# Mutational analysis of a minibinder against a CYTH domain-containing protein

The target was a CYTH domain-containing protein: MKEFERKQIVTKEKYIELHDNLKNFNSKQVLQINYYYDNDELYLYNNNQTLRVRQIEDKLKLEYKYNKSDFNNLRICDEFTTYLISLPNVLKNPIKIEDMNTYKNIGVLITERTNYKLNDFIVSLDKNLYLGIIDYEIEIESNNLFDEHNIHDIINELGLSFKQQSVSKYIRFINQLKIQDKFYDI

The starting design was a 67-residue minibinder: DRARRILLQYFRAFARYKEDSDPDDPRDRYTMRQLLRVLRFHFRRYLGLDLTDDEVLEAFRRFLRRR

Backbone model:
Amino acid sequence: MKEFERKQIVTKEKYIELHDNLKNFNSKQVLQINYYYDNDELYLYNNNQTLRVRQIEDKLKLEYKYNKSDFNNLRICDEFTTYLISLPNVLKNPIKIEDMNTYKNIGVLITERTNYKLNDFIVSLDKNLYLGIIDYEIEIESNNLFDEHNIHDIINELGLSFKQQSVSKYIRFINQLKIQDKFYDI
Amino acid sequence: DRARRILLQYFRAFARYKEDSDPDDPRDRYTMRQLLRVLRFHFRRYLGLDLTDDEVLEAFRRFLRRR
């Protein structure tokens, strides 16, 4: 299924403001535990790919994303998912990727997500915790490009622009991991 | 090893959430309980230890003191 999304990192103050602005919409809070997989060379990171197991309660979902392009402030991704019975230590050729790499669990990112349902949109407010860092993020997802006028109105009402989309959670995780490994090696 | 590294990353995230949370907010208390349940799962999975909530919290406090 194709999704159209916009992502933006926000300050803690804006995150609080956004929750208040959205409080009258139906909402659902979920805790997501994201386990990231890559090889020692960070092949997936270097090739705009993300491989993770996302845990919500007792359910484990293996997810693969390939970021094809950003177009008109929208991110277009190929995405494959399947459910797992247990959290793997290693993944070998999990999604018929042409290489024969073995992918290992390299870390965890925790997301406290609140989903607000706005007609044909989902607005997600994320508090992300990884490697001692907290960041705050808003995502707007829709299934239909023809709803762009309605999205634009909501974006304006929330005081957002999405002029520059945030990089993926996985890229932010890896960038922080590289910094901290460098400091601990000193 | 890798299991220890993942558990340490989880402890750091738990510590950071606790610092950012409001203990009087019911939503934050709920998230703290869920994080604790996931910590117990990791202790069982990676260390073979079936800990109570209090034992997990004491392990977490010891982690904080060592840093």
């Amino acid at each position: 299924m194709k999704e159209f999304e916009r992502k933006q990192i926000v300050t803690k103050e804006k995150y609080i403001e956004l929750h208040d602005n959205l409080k009258n919409f139906n909402s659902k809070q979920v805790l997501q535990i994201n386990y990231y997989y890559d090889n020692d060379e960070l092949y997936l990171y270097n090739n705009n790919q993300t491989l993770r197991v996302r845990q919500i309660e007792d359910k484990l979902k293996l997810e693969y994303k390939y970021n094809k392009s950003d177009f008109n402030n929208l991110r277009i991704c190929d995405e494959f998912t399947t459910y797992l019975i247990s959290l793997p230590n290693v993944l070998k050729n999990p999604i018929k990727i042409e290489d024969m790499n073995t992918y290992k669990n390299i870390g965890v990112l925790i997301t406290e997500r609140t989903n607000y349902k706005l007609n044909d949109f989902i607005v997600s407010l994320d508090k992300n915790l990884y490697l001692g860092i907290i960041d705050y993020e808003i995502e707007i997802e829709s299934n239909n490009l023809f709803d762009e006028h309605n999205i634009h109105d909501i974006i304006n009402e929330l005081g957002l622009s999405f002029k520059q989309q945030s990089v993926s959670k996985y890229i932010r995780f890896i960038n922080q991991l590289k910094i901290q490994d460098k400091f601990y090696d000193i | 090893d890798r299991a220890r590294r993942i558990l340490l990353q989880y402890f750091r995230a738990f510590a950071r959430y606790k610092e950012d949370s409001d203990p009087d907010d019911p939503r934050d208390r709920y998230t703290m309980r869920q994080l604790l349940r996931v910590l117990r799962f990791h202790f069982r999975r990676y260390l073979g230890l079936d800990l109570t909530d209090d034992e997990v919290l004491e392990a977490f406090r010891r982690f904080l003191r060592r840093r």

The site consisted largely of target strands, whose hydrophobic residues (L31, I33, V108, I110, L129) were accompanied by charged ones (K104, E112, K127). The binder met it with helices 1 and 2. All structures and effects on binding came from computational prediction, not from measurement.

Each variant was built on, and compared with, the best design so far, termed the reference. Mutated residues belong to the binder, and their contact partners to the target.

## A13→I + R45→K

A13 in helix 1 rested against target I110 and L129, while R45 in helix 2 hydrogen-bonded to the L87 backbone. Introducing A13→I + R45→K improved predicted binding, and both were carried forward. I13 additionally reached V108 and Y130, plausibly filling the hydrophobic patch better. K45 kept the backbone bond and added one to N89, so either mutation may have contributed.

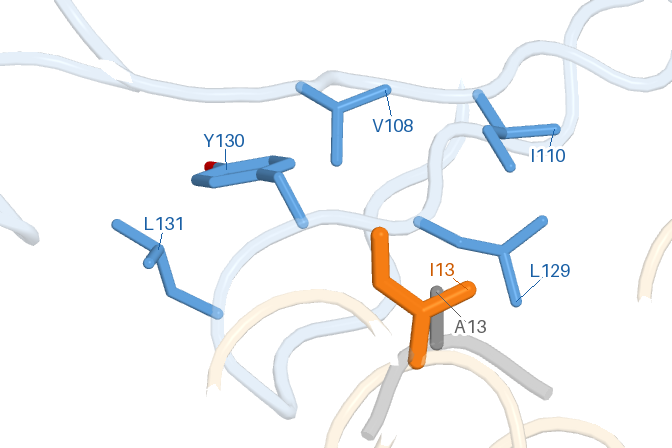
A13→I (old side chain gray, new orange) with target V108, I110, L129 and Y130 (blue). Here and below, any dashes link polar atoms that lie close in one sampled model; the text counts only contacts that most of the models share.

## Q9→R + Y10→S

In helix 1, Q9 hydrogen-bonded to the target backbone at I106 and V108, and Y10 contacted V108. Binding of this variant was predicted to be weaker than that of the reference. R9 exchanged those bonds for a salt bridge with D181, and S10 only grazed V108. The new charge pair apparently could not offset these losses.

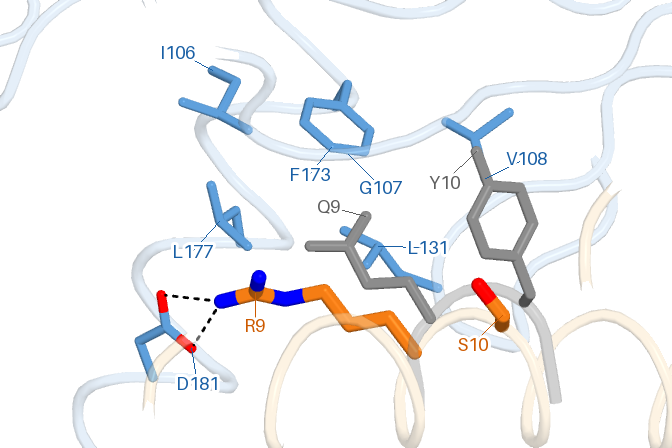
Q9→R + Y10→S with target I106, V108, L131 and D181.

## Q9→T + I13→V + F41→M

Q9 held the target backbone, I13 occupied the hydrophobic patch, and F41 in helix 2 touched L87. The triple mutant fell far below the reference in predicted binding. T9 lost the backbone bonds, V13 lost V108 and Y130, and M41 left L87. The shorter helix 1 side chains probably lacked reach, although no mutation was isolated.

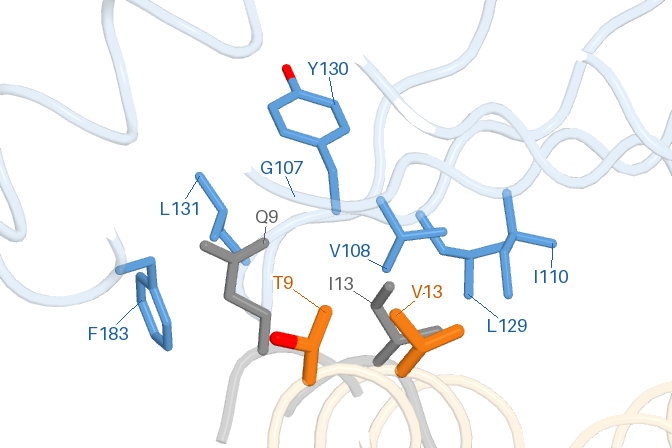
Q9→T + I13→V with target V108, I110, L129 and Y130.

## Y10→F + T31→Y

Y10 lay against target V108, and T31 in helix 2 hydrogen-bonded to E112. Introducing these mutations produced no clear shift in predicted binding. F10 added I33, Y35 and I110, while Y31 leaned on L31 and E112 without the hydrogen bond. Extra packing may have balanced lost polar contacts.

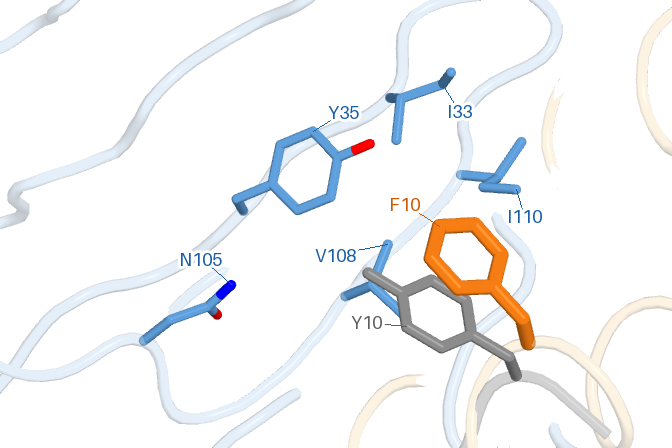
Y10→F with target I33, Y35, V108 and I110.

## R2→W + R16→A

In helix 1, R2 sat near the similarly charged target K104, and R16 contacted G132 and I134. This variant's computed binding was stronger than that of the reference, which it replaced. W2 lay along K104 and N105, retaining a bond to the N105 backbone, and A16 kept both partners. Relief of charge repulsion may have helped, although binder R5 now approached K104.

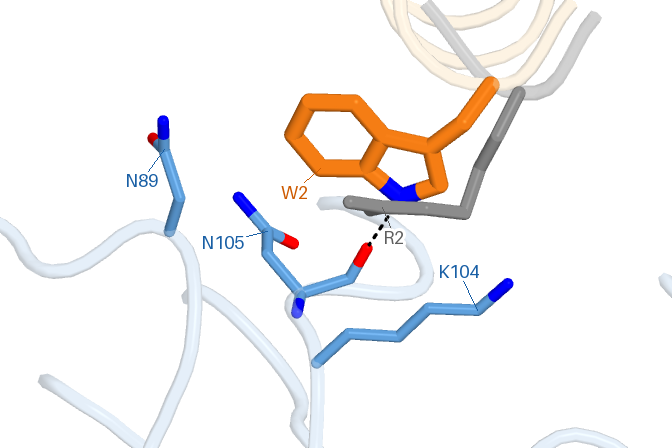
R2→W with target N89, K104 and N105.

## W2→I + D20→E + T31→M

W2 contacted target K104 and N105, D20 in helix 1 formed salt bridges with K12 and K127, and T31 bonded to E112. The mutated binder was predicted to match the reference. I2 touched N89 and N105, E20 kept K12 and bonded to Y136, and M31 met L31. These contacts seemingly compensated for those surrendered.

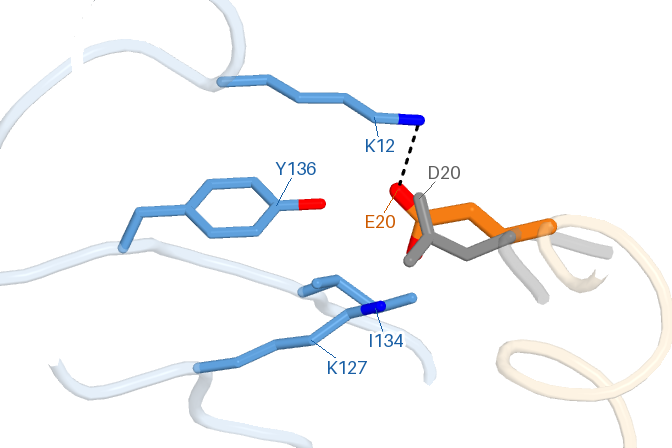
D20→E with target K12, K127, I134 and Y136.

## R5→Q + I13→L + A16→G

R5 in helix 1 paired with target D181, I13 filled the hydrophobic patch, and A16 touched G132 and I134. Introducing the three mutations caused a large decline in predicted binding. Q5 lost the salt bridge, L13 reached only I110 and L129, and G16 made little contact. Leucine's different branching may fit poorly, and glycine may also destabilize the helix.

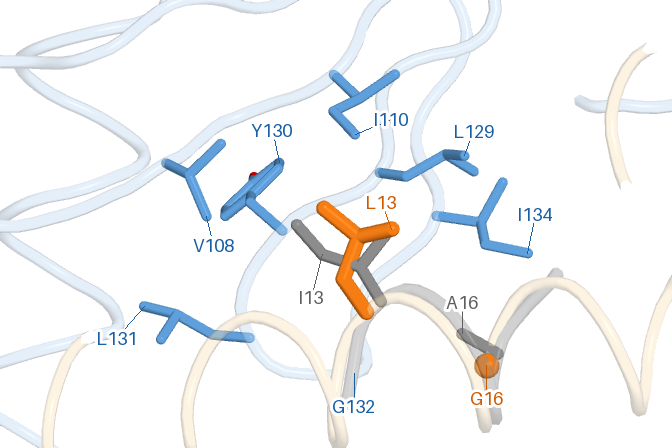
I13→L + A16→G with target V108, I110, L129, Y130, G132 and I134.

## R12→A + D20→E

R12 in helix 1 rested on target L131, and D20 bridged K12 and K127. Modelled binding of this variant was on par with the reference. A12 still touched L131, and E20 paired with K12 and bonded to Y136. This suggested that the long arginine was dispensable and that either acid could serve at position 20.

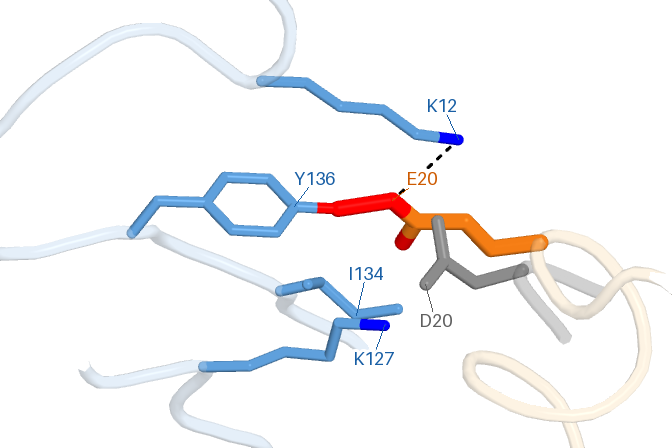
D20→E beside target K12, K127, I134 and Y136.

## R12→L + Y46→H

R12 contacted target L131, while Y46 in helix 2 hydrogen-bonded to N105. The binder with both mutations roughly equalled the reference in predicted binding. L12 preserved the L131 contact, whereas H46 merely brushed N89, implying that the N105 bond contributed little.

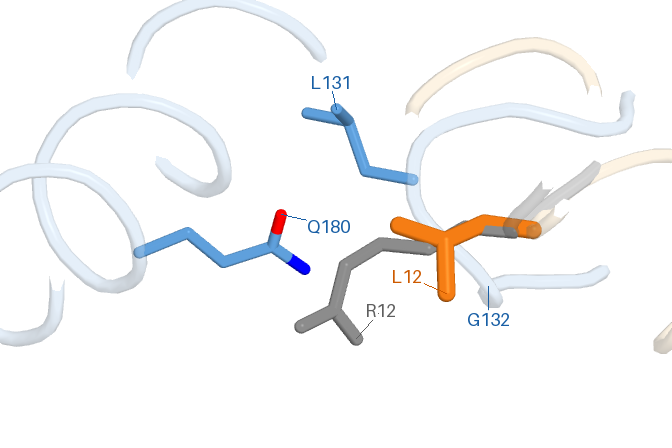
R12→L with target L131, G132 and Q180.

## W2→I + R12→A

W2 lay against target K104 and N105, and R12 against L131. Introducing W2→I + R12→A left computed binding essentially unchanged. I2 contacted N89 and N105, and A12 retained L131. Both positions appeared to tolerate smaller nonpolar side chains.

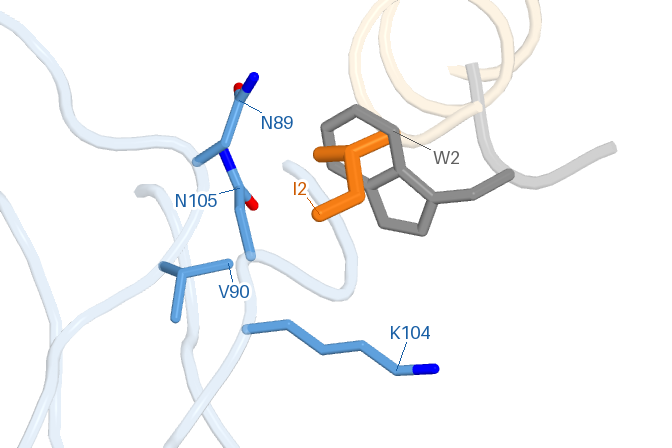
W2→I with target N89, K104 and N105.

## W2→Y + Q9→N + V38→D

W2 and Q9 both bonded to the target backbone, and V38 in helix 2 touched I33. Binding of this variant was predicted to be far weaker than that of the reference. Y2 and N9 made only glancing contacts, and D38 placed a carboxylate against hydrophobic I33. An amide too short to reach the backbone and the cost of desolvating a charge were both plausible causes.

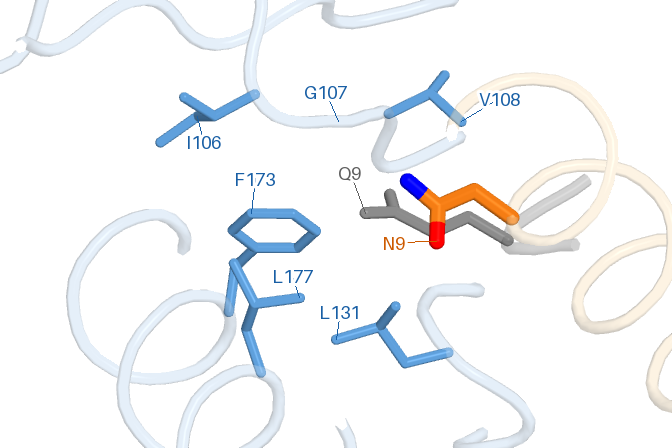
Q9→N with target I106, G107, V108 and L131.

## I6→Q + F41→R

I6 in helix 1 contacted target I106, while F41 only skimmed L87 in this reference. The double mutant was expected to bind about as well as the reference. Q6 met Y35 and V108, and R41 formed a salt bridge with D58. Losses elsewhere, including the bridge from binder R5 to target D181, may have cancelled these gains.

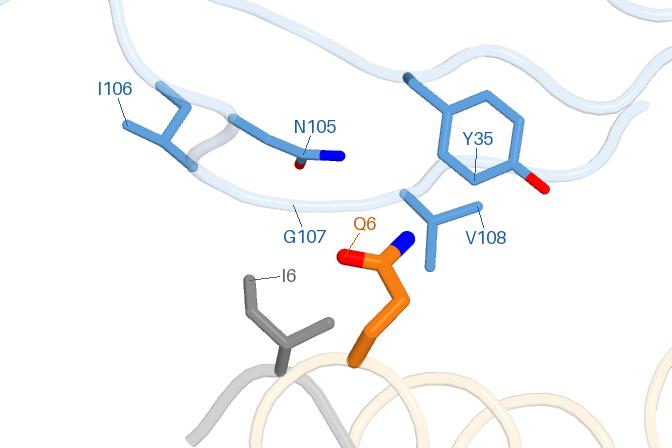
I6→Q with target Y35, I106 and V108.

## Q34→R + F41→W

In helix 2, Q34 rested on target L31, and F41 scarcely reached L87. Introducing the two larger residues brought no evident change in predicted binding. R34 added a salt bridge with E57, and W41 contacted Q55. Binder R5 again lost D181, so the contacts were perhaps redistributed without net benefit.

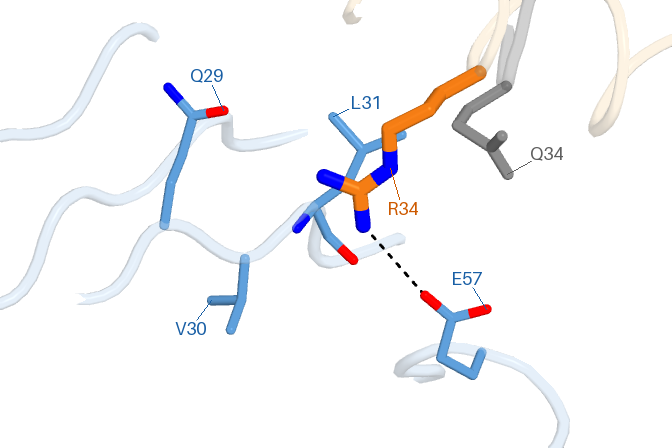
Q34→R with target Q29, L31 and E57.

## D20→S + K45→R

D20 paired with target K12 and K127, and K45 hydrogen-bonded to N89 and the L87 backbone. This variant's modelled binding was weaker than that of the reference. Neither S20 nor R45 kept more than marginal contact. Removing the acid beside two lysines was a likely cost, but it could not be separated from the reversion at position 45.

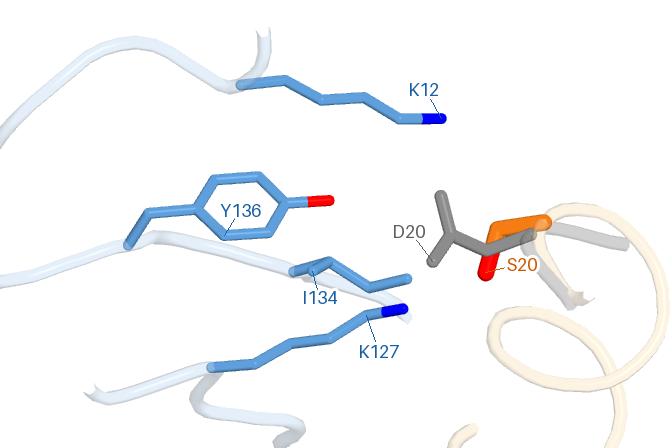
D20→S with target K12, K127, I134 and Y136.

## I6→L + H42→F + Y46→F

I6 touched target I106, H42 in helix 2 lay against Y35, and Y46 bonded to N105. The binder with these mutations was predicted to outbind the reference, and all three were retained. L6 kept I106, F46 settled against L87 and N89, and F42 had no persistent partner. Nonpolar packing by F46 may have helped, but the contacts did not fully explain the gain.

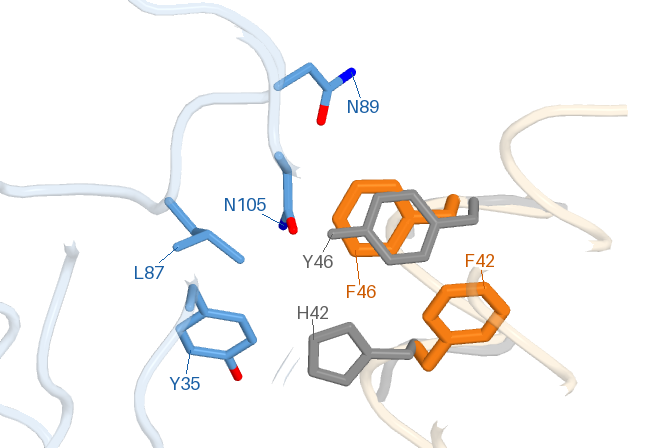
H42→F + Y46→F with target Y35, L87, N89 and N105.

## I13→A + F41→L

I13 spanned target V108, I110, L129 and Y130, and F41 contacted L87. Introducing I13→A + F41→L sharply reduced predicted binding. A13 lost V108 and Y130, L41 made no stable contact, and the binder moved on the target. An underfilled patch at position 13 would agree with the valine and leucine variants, though each carried other mutations.

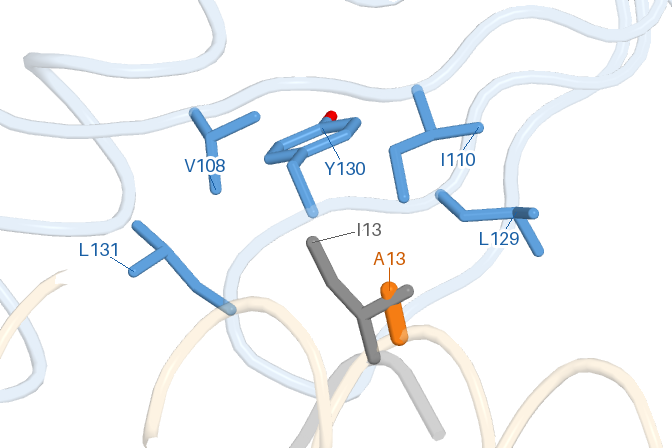
I13→A with target V108, I110, L129 and Y130.

## Y10→L + T31→M

Y10 contacted target V108, and T31 hydrogen-bonded to E112. Computed binding of this variant was far weaker than that of the reference. L10 still touched V108 and M31 lay against L31 and E112, but the binder shifted, separating its W2 from target K104 and N105. Because M31 had been tolerated in another combination, loss of the aromatic ring was the likelier cause.

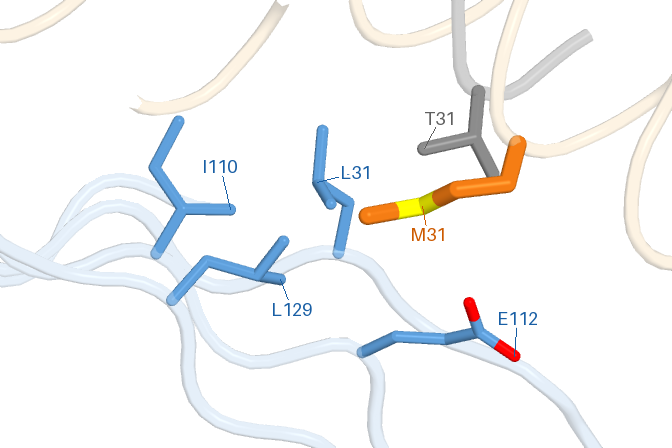
T31→M with target L31, I110, E112 and L129.

## The final design and the target's preferences

The best design combined R2→W + I6→L + A13→I + R16→A + H42→F + R45→K + Y46→F and was predicted to bind far better than the starting design, with a confidently modelled interface.

Its sequence was: DWARRLLLQYFRIFAAYKEDSDPDDPRDRYTMRQLLRVLRFFFRKFLGLDLTDDEVLEAFRRFLRRR

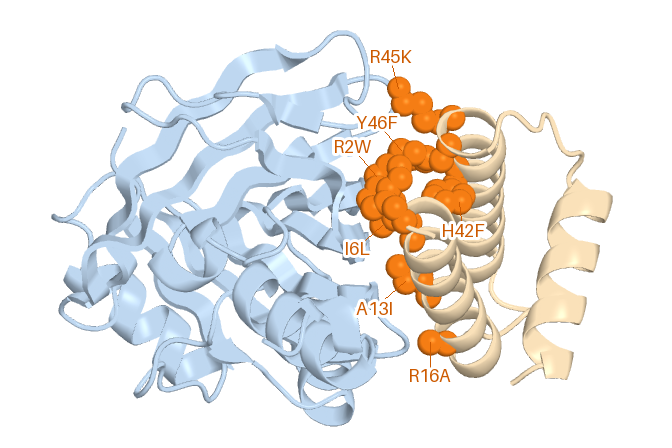
The final complex, with the target pale blue, the binder pale orange and the mutated side chains as orange spheres.

Since mutations always came in groups, the preferences of single positions remain inferences. In binder helix 1, the predictions favored glutamine at 9 to bond with the backbone of target I106 and V108, an aromatic ring at 10, isoleucine at 13 to cover V108, I110, L129 and Y130, and an acid at 20 near K12 and K127. In helix 2, they favored a nonpolar residue at 38 against target I33, with lysine at 45 and phenylalanine at 46 beside the L87 loop.

Binder position 2 accepted tryptophan or isoleucine, alanine sufficed at 12 and 16, and added salt bridges from 34 or 41 brought no net predicted gain. The predictions disfavored variants that replaced Q9 or I13, even conservatively, removed the ring at 10 or the charge at 20, or placed glycine at 16 or aspartate at 38.